# Minibinder substitutions at a mixed aromatic and acidic site on a bacterial N-acetyltransferase

The target is [Ribosomal protein bS18]-alanine N-acetyltransferase from Bacillota, an enzyme that acetylates the N-terminal alanine of a ribosomal protein. Its chosen site poses a mixed chemical problem. Aromatic and greasy residues (Trp21, Phe35, Trp59, Ile61, Met62) lie among acids (Glu13, Glu29, Asp63, Glu64, Glu104), so a binder must cover nonpolar surface and also answer negative charge.

Target sequence: MELKDLQHVLEIESHSFTTPWSHYAFLTELRDNSFASYFVAKIKSPDKKDEIVGYAGMWIIMDEAHITTIAVEERYRRMGVGEKLLRHIIETAKEKGAVGMTLEVKESNMAARNLYEKLGFEIRGIRKKYYIEDNEDALIMWKDDLINDVEK

Starting binder sequence: MEAERIFEKLLRFFGPFSRYILRILQEYFRLFLEAPDPADRRRVLLEAARFAKSEYRRWRYGR

In silico complex, binder last:
Amino acid sequence: MELKDLQHVLEIESHSFTTPWSHYAFLTELRDNSFASYFVAKIKSPDKKDEIVGYAGMWIIMDEAHITTIAVEERYRRMGVGEKLLRHIIETAKEKGAVGMTLEVKESNMAARNLYEKLGFEIRGIRKKYYIEDNEDALIMWKDDLINDVEK
Amino acid sequence: MEAERIFEKLLRFFGPFSRYILRILQEYFRLFLEAPDPADRRRVLLEAARFAKSEYRRWRYGR
């Protein structure tokens, strides 16, 4: 993810989240957060320009990767974009020395939970009332064995 | 030293964000400095990082 991507990323953000991150928040992550890695998913358009259809980000601290966001443009959902983004982040985390990866997800978000479970994430805990707007609980999910995934 | 530098980066990044987050991270930092060995220091740092990321993300996805 580069600064030139932010306009399109912010459009996706506004459609994906009730309280979207600002331009300043993304700029801070890209310029000032040494832990952060952010990625865009692109598809080739009939108009000959690559189109951003999703993005994801994580923090790598020590040997742990922490997913901060993953979003797919609504029109491109159910086309495997989310899975490709998640697989890319997992591979990048392995390359950077992470042995485990974690995230929070809404308890009610069955589509996201199913995707994470498919890729080897397991529920390890709950943060009560994590989502401030609706007081929904977050499930804490972990994928541990990143090193062993490389050999299979 | 490496782990201490990482912890100081957490404090600097999150300090301006929230007094609540900063106060808790300062408690973790005290525990980190008092930890008897490198394994305990690593555990305290990882717990602090998980807390900081969780709270930062929580404020982002409130709605």

The starting design is a 63-residue minibinder. Its helix 1 lays Ile6, Leu10, Phe13 and Phe14 against the nonpolar patch, while helix 3 supplies a row of basic residues, among them Arg50, Lys53, Arg57 and Arg58. All structures here are computed, and each outcome condenses a prediction model's reading of the interface rather than any laboratory measurement. Each variant is compared with the current lead, which changes only when a variant comes out ahead.

## 1. Variant R50T

Arg50 sits in helix 3 of the binder. In the starting design it forms a salt bridge with target Glu64 and lies against His66 and Trp142. The substitution puts a short, uncharged threonine there.

The variant comes out behind in the prediction, and the starting design remains the current lead. The model gives Thr50 no dependable placement, so its new contacts cannot be read. A likely reason is the loss of the positive charge that pairs with Glu64.

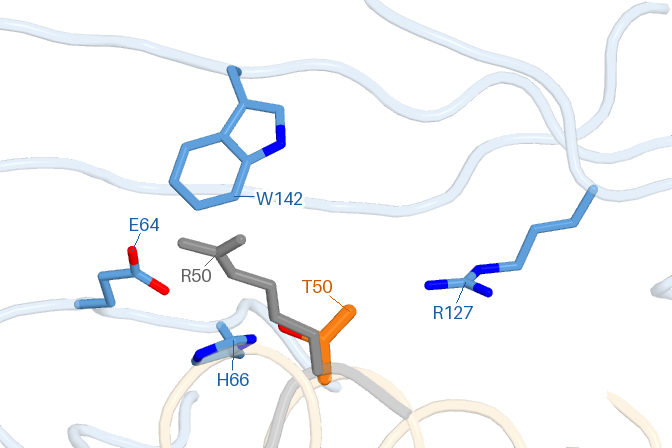
Close-up of R50T, with the old binder side chain in gray, the new one in orange, and target residues Glu64, His66, Arg127 and Trp142 in blue. The close-ups each come from a single predicted structure, whose polar contacts are dashed; only those that persist from model to model count as bonds in the text.

## 2. Variant Y61F

Tyr61 lies near the end of helix 3, where it makes only slight contact with target Thr19 and Thr68. The substitution removes its hydroxyl and keeps the ring.

This change is favored by the calculation, and Y61F becomes the current lead. Phe61 now rests against Trp21, Ala25 and Glu29. The less polar ring probably suits the nonpolar surface of Trp21 and Ala25 better.

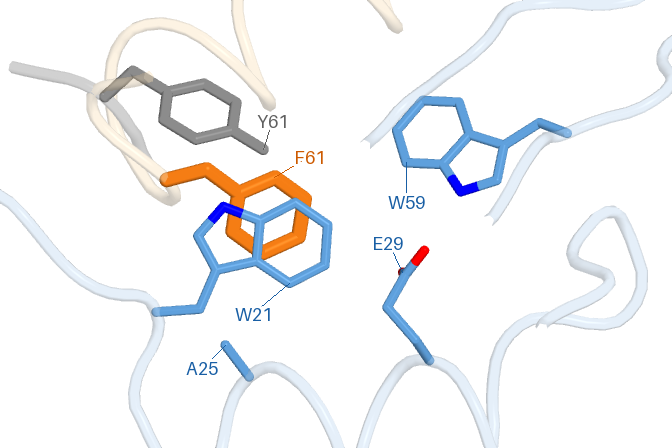
Close-up of Y61F, with the old binder laid onto the new pose and target residues Trp21, Ala25, Glu29 and Trp59 shown.

## 3. Variant I6E

Ile6 is in helix 1 and touches target Met62 in the current lead. The substitution replaces a greasy side chain with an acidic one.

I6E is disfavored by the calculation and is not carried forward. Glu6 still reaches Met62 but gains no polar partner. The likely cost is a negative charge set beside a nonpolar side chain that cannot answer it.

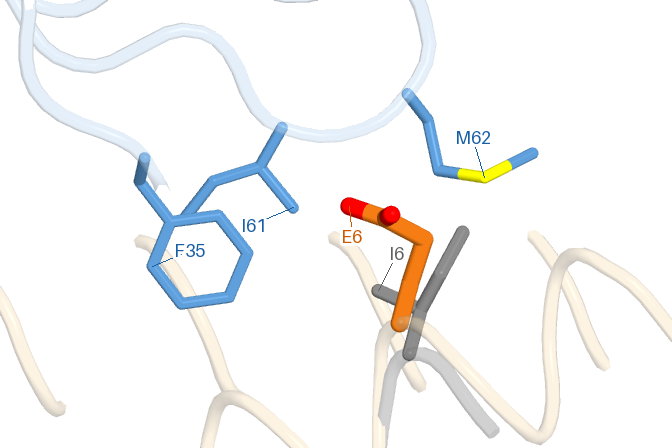
Close-up of I6E, with target residues Phe35, Ile61 and Met62 shown.

## 4. Variant F13Y with R63L

Two substitutions come together here. Phe13, in helix 1, lies against target Thr28, Asp32 and Asn33. Arg63, in the binder's C-terminal loop, forms a salt bridge with Glu13, a hydrogen bond with Thr69, and contacts with Phe17 and Trp21.

The pair is predicted to be damaging, so the Y61F design stays in the lead. Tyr13 gains a hydrogen bond to Glu29 and keeps Asp32 and Asn33, whereas Leu63 holds no lasting contact with the target. Losing the charge pairing with Glu13 may contribute, but this variant cannot divide the blame between the two positions.

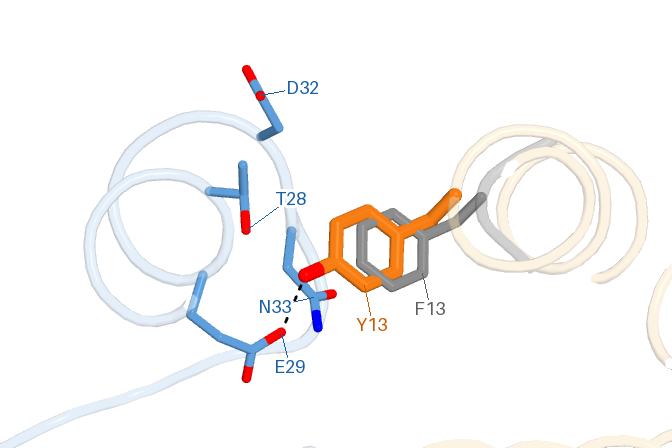
Close-up of F13Y, with target residues Thr28, Glu29, Asp32 and Asn33 shown.

## 5. Variant F13L

The same helix 1 position is now tested alone. Phe13 still touches Thr28, Asp32 and Asn33 in the current lead, and leucine replaces its ring with a smaller, equally greasy side chain.

The substitution is predicted to be tolerated, with an outcome about level with the lead, which is kept. Leu13 touches Asn33, Phe35 and Trp59. Keeping a nonpolar side chain next to these aromatic residues may offset the loss of the ring.

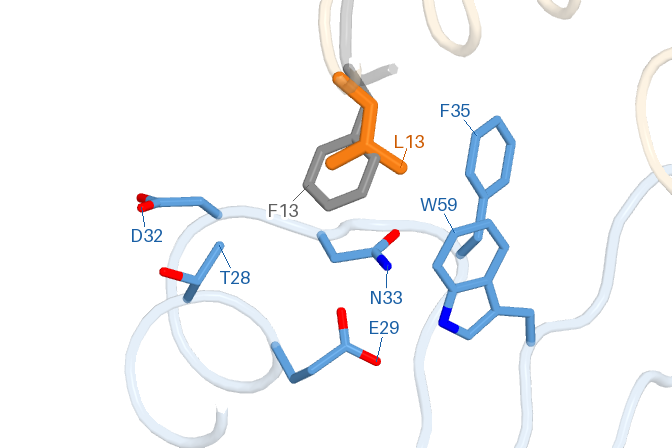
Close-up of F13L, with target residues Thr28, Glu29, Asp32, Asn33, Phe35 and Trp59 shown.

## 6. Variant K53H

Lys53 is in the middle of helix 3. It lies against target Trp59 and His66, its side chain hydrogen-bonds to the backbone of Ile67, and it forms a salt bridge with Glu104. Histidine is shorter and carries an aromatic ring.

K53H comes out ahead in the prediction and becomes the current lead, with Phe61 retained. His53 keeps Trp59 and His66, and it hydrogen-bonds to Thr68 and to the backbone of His66. The salt bridge with Glu104 is gone, though binder Arg57 still forms one. An aromatic ring that can also hydrogen-bond plausibly suits this mixed spot. Elsewhere, Phe13 now reaches Trp59 and Tyr56 gains a hydrogen bond to Glu29.

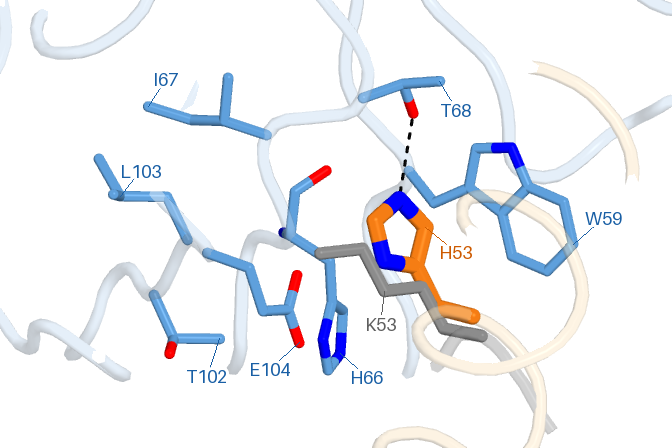
Close-up of K53H, with target residues Trp59, His66, Ile67, Thr68, Thr102, Leu103 and Glu104 shown.

## 7. Variant L46K with G62N

Leu46, in helix 3, touches target Met62 and Glu64. Gly62, in the C-terminal loop, comes only marginally near Thr19 and Glu133. The two substitutions introduce a positive charge and a small polar side chain, respectively.

Together they are predicted to be advantageous, and the double variant becomes the current lead. Lys46 keeps both of leucine's contacts and adds a salt bridge with Asp63, a partner that binder Arg42 gives up. Asn62 makes only marginal contact, now including Ile132. The new charge pairing is a plausible source of the gain, but the pair alone does not prove it.

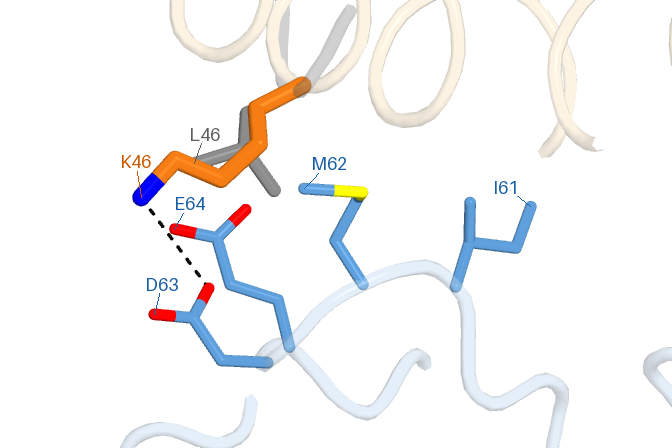
Close-up of L46K, with target residues Ile61, Met62, Asp63 and Glu64 shown.

## 8. Variant F13Y with P16G

In the current lead, Phe13 lies against Asn33 and Trp59. Pro16, further along helix 1, has no lasting contact with the target. The substitutions add a hydroxyl at position 13 and remove the proline ring at 16.

The calculation disfavors this pair strongly, and the lead is unchanged. Tyr13 hydrogen-bonds to Glu29 and touches Asp32, Asn33 and Trp59, while Gly16 remains out of contact. The contacts at position 13 look richer, so they do not explain the large drop. Glycine may loosen the helix, but the two effects are not separated here.

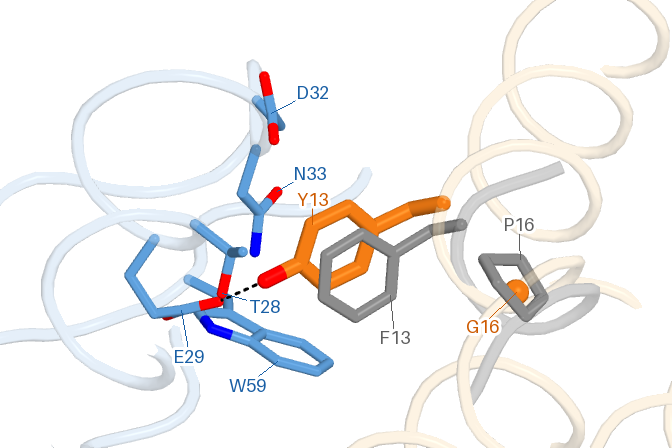
Close-up of F13Y and P16G, with target residues Thr28, Glu29, Asp32, Asn33 and Trp59 shown.

## 9. Variant F13Y

This variant makes the tyrosine substitution alone, on the same lead. Phe13 again starts from contacts with Asn33 and Trp59.

On its own, F13Y falls far behind in the prediction, and the lead stands. Tyr13 touches Asp32 and Asn33 but no longer Trp59, and it forms no hydrogen bond to Glu29. The added hydroxyl probably brings a polar cost that this partly aromatic spot does not repay. Tyrosine alone is therefore enough for a large predicted loss, whatever Gly16 adds.

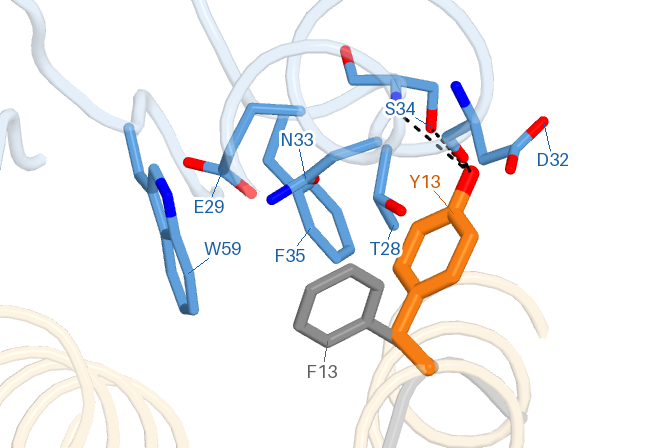
Close-up of F13Y, with target residues Thr28, Glu29, Asp32, Asn33, Ser34, Phe35 and Trp59 shown.

## 10. Variant K9E

Lys9, in helix 1, lies against target Phe35. The substitution reverses its charge.

K9E is predicted to be damaging, and the current lead is retained. Glu9 still touches Phe35 and even gains a hydrogen bond to Ser34, so the listed contacts do not account for the loss. A negative charge facing a site rich in acids is one possible reason.

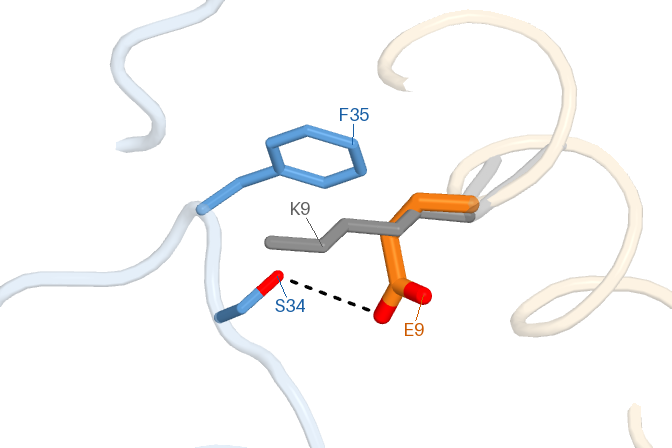
Close-up of K9E, with target residues Ser34 and Phe35 shown.

## 11. Variant K46L

This substitution restores leucine at position 46 while Asn62 stays in place. Lys46 touches Met62 and Glu64 and forms the salt bridge with Asp63.

The variant comes out far behind in the prediction, and Lys46 stays in the lead. Leu46 keeps Met62 and Glu64 but cannot pair with Asp63, a role that Arg42 takes up again. The loss of a positive charge between two acids is the likely reason. With Asn62 present, the lysine is clearly important to the prediction; what Asn62 itself contributes remains unknown.

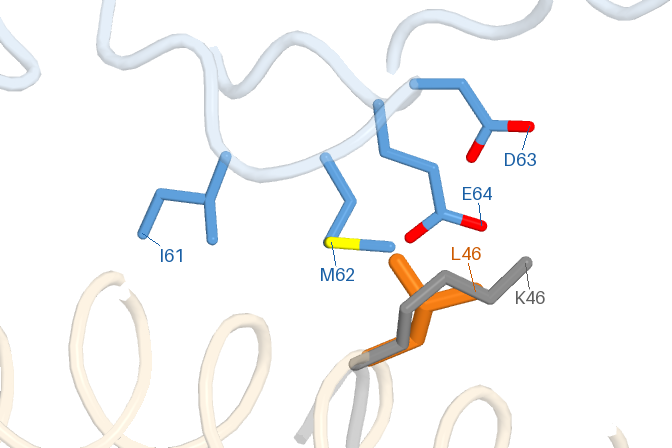
Close-up of K46L, with target residues Ile61, Met62, Asp63 and Glu64 shown.

## 12. Variant K46V with Y56I

Two helix 3 positions change at once. Lys46 has the contacts just described. Tyr56 lies against target Trp21, Glu29 and Trp59 and hydrogen-bonds to Glu29.

The double variant is strongly disfavored by the calculation and is dropped. Neither Val46 nor Ile56 is placed reliably, so no new contacts can be described. Both replacements remove groups that interact with target acids, which probably hurts. The K46L result suggests that position 46 could account for much of the drop, and the effect of Y56I alone stays open.

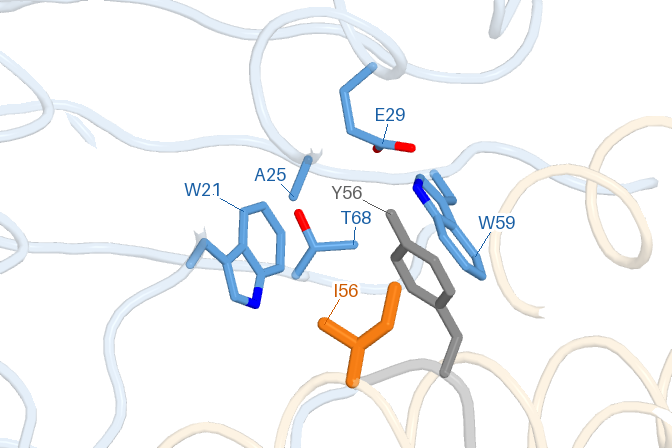
Close-up of Y56I, with target residues Trp21, Ala25, Glu29, Trp59 and Thr68 shown.

## 13. Variant E2R

Glu2 is in the loop ahead of helix 1 and has no lasting contact with the target. Arginine reverses its charge.

The prediction barely distinguishes this variant from the current lead, which is kept. Arg2 also stays clear of the target. Elsewhere, Lys9 gains a hydrogen bond to Ser34, and Arg57 loses one to the backbone of Glu104. A position so far from the interface would be expected to matter little.

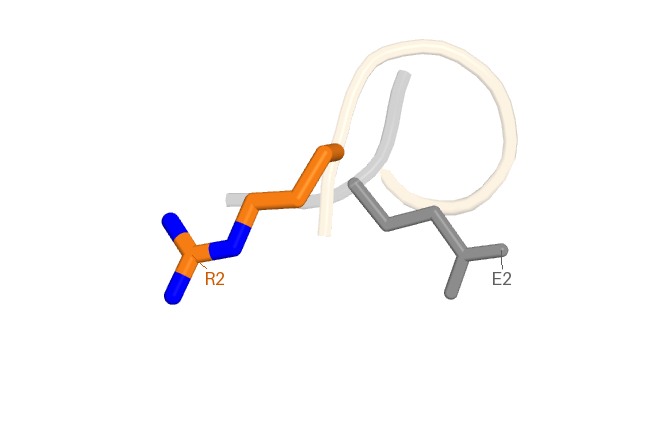
Close-up of E2R, where no target residue is close enough to be drawn.

## 14. Variant R58D

Arg58 is in the later part of helix 3. Its side chain hydrogen-bonds to the backbone of target Lys129 and Tyr130, its own backbone hydrogen-bonds to Tyr130, and it lies against Tyr130 and Ile132. Aspartate is shorter and carries the opposite charge.

R58D is predicted to be severely damaging, and Arg58 is retained. The model offers no trustworthy placement for Asp58. The shorter side chain probably cannot replace the arginine's reach and hydrogen bonding.

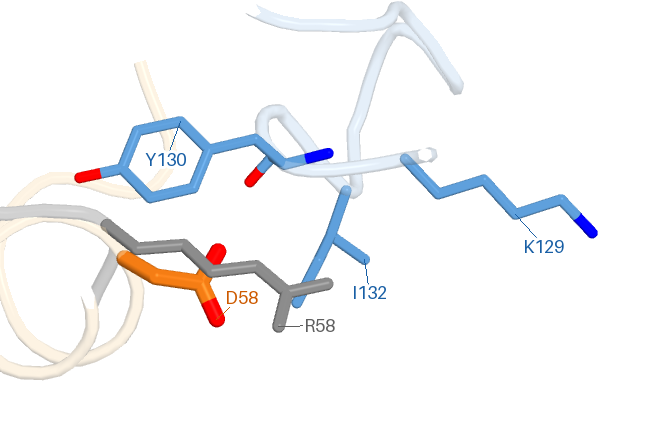
Close-up of R58D, with target residues Lys129, Tyr130 and Ile132 shown.

## 15. Variant F13L

Leucine returns to position 13, this time in a lead that carries His53, Lys46 and Asn62. Phe13 touches Asn33 and Trp59 in this setting.

Here the substitution comes out behind in the prediction, and phenylalanine is kept. Leu13 touches Asn33, Phe35 and Trp59, but neighboring Phe14 loses Trp59 and Ser54 loses its hydrogen bond to Glu104. The smaller side chain may fill the aromatic surroundings less well, a cost that seems to depend on the rest of the design.

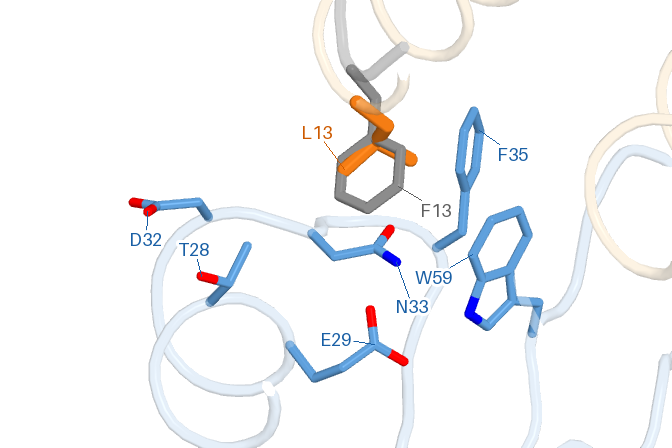
Close-up of F13L, with target residues Thr28, Glu29, Asp32, Asn33, Phe35 and Trp59 shown.

## 16. Variant K9R

Lys9 again starts in contact with target Phe35. Arginine keeps the positive charge on a larger side chain.

The calculation finds little to choose between the two, so the current lead keeps its lysine. Arg9 touches Phe35 and gains a hydrogen bond to Ser34. The retained charge probably explains the tolerance, and the extra bond brings no clear predicted gain.

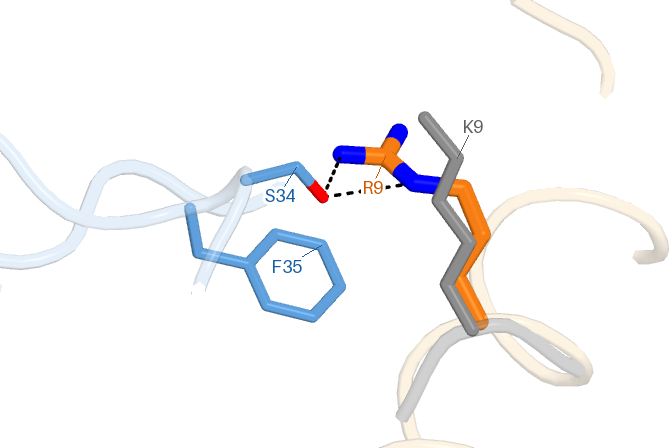
Close-up of K9R, with target residues Ser34 and Phe35 shown.

## 17. Variant I6F

Ile6 touches target Phe35 in the current lead. Phenylalanine is also nonpolar, but it is larger and aromatic.

I6F is predicted to be strongly damaging, and Ile6 stays. Phe6 touches both Phe35 and Met62, so the contacts do not explain the result. The extra bulk may be hard to accommodate here.

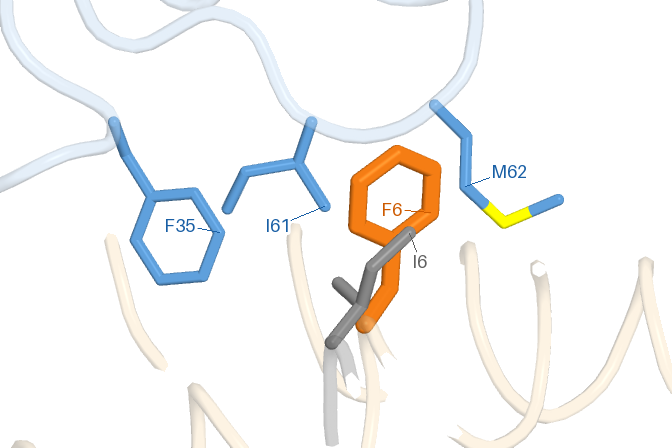
Close-up of I6F, with target residues Phe35, Ile61 and Met62 shown.

## The overall best design

The best design overall is the lead set by L46K with G62N, which also carries Y61F and K53H. It is predicted to be far better than the starting design, and its modelled interface is a confident one. Whether it binds in reality is unknown.

Final binder sequence: MEAERIFEKLLRFFGPFSRYILRILQEYFRLFLEAPDPADRRRVLKEAARFAHSEYRRWRFNR

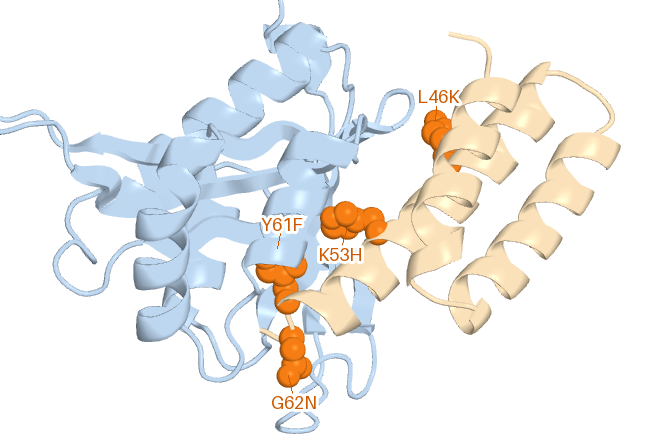
The whole final complex, with the target in pale blue, the binder in pale orange, and the side chains that differ from the start as orange spheres.

## What this target wants from a binder

The predictions favor a greasy helix 1 of well-chosen size. Position 6 calls for isoleucine: glutamate is disfavored there, and so is the bulkier phenylalanine. Position 13 favors phenylalanine. Leucine ranges from tolerated to harmful depending on the background, and tyrosine is strongly disfavored when tested alone, so a possible hydrogen bond to Glu29 is a poor reason to add a hydroxyl. Position 9 accepts lysine or arginine but not glutamate.

Helix 3 needs basic and polar side chains matched to their surroundings. Arginine at position 50 faces Glu64, and arginine at 58 holds the Lys129 and Tyr130 backbone; the replacements tried at each are disfavored. Lysine at 46, beside Asp63 and Glu64, is clearly preferred to leucine. Charge is not the answer everywhere, however: histidine is preferred to lysine at 53, beside Trp59 and His66, and phenylalanine to tyrosine at 61, near Trp21.

Some questions stay open. Asn62, Leu63, Gly16 and Ile56 were tried only alongside other substitutions, so their separate effects are unknown. The advice the predictions favor is to keep nonpolar side chains of the right size against the aromatic patch, place positive charge beside the acids, and avoid negative charge at positions 6, 9 and 58. A longer contact list is not enough by itself, since several variants gain contacts and still fall behind.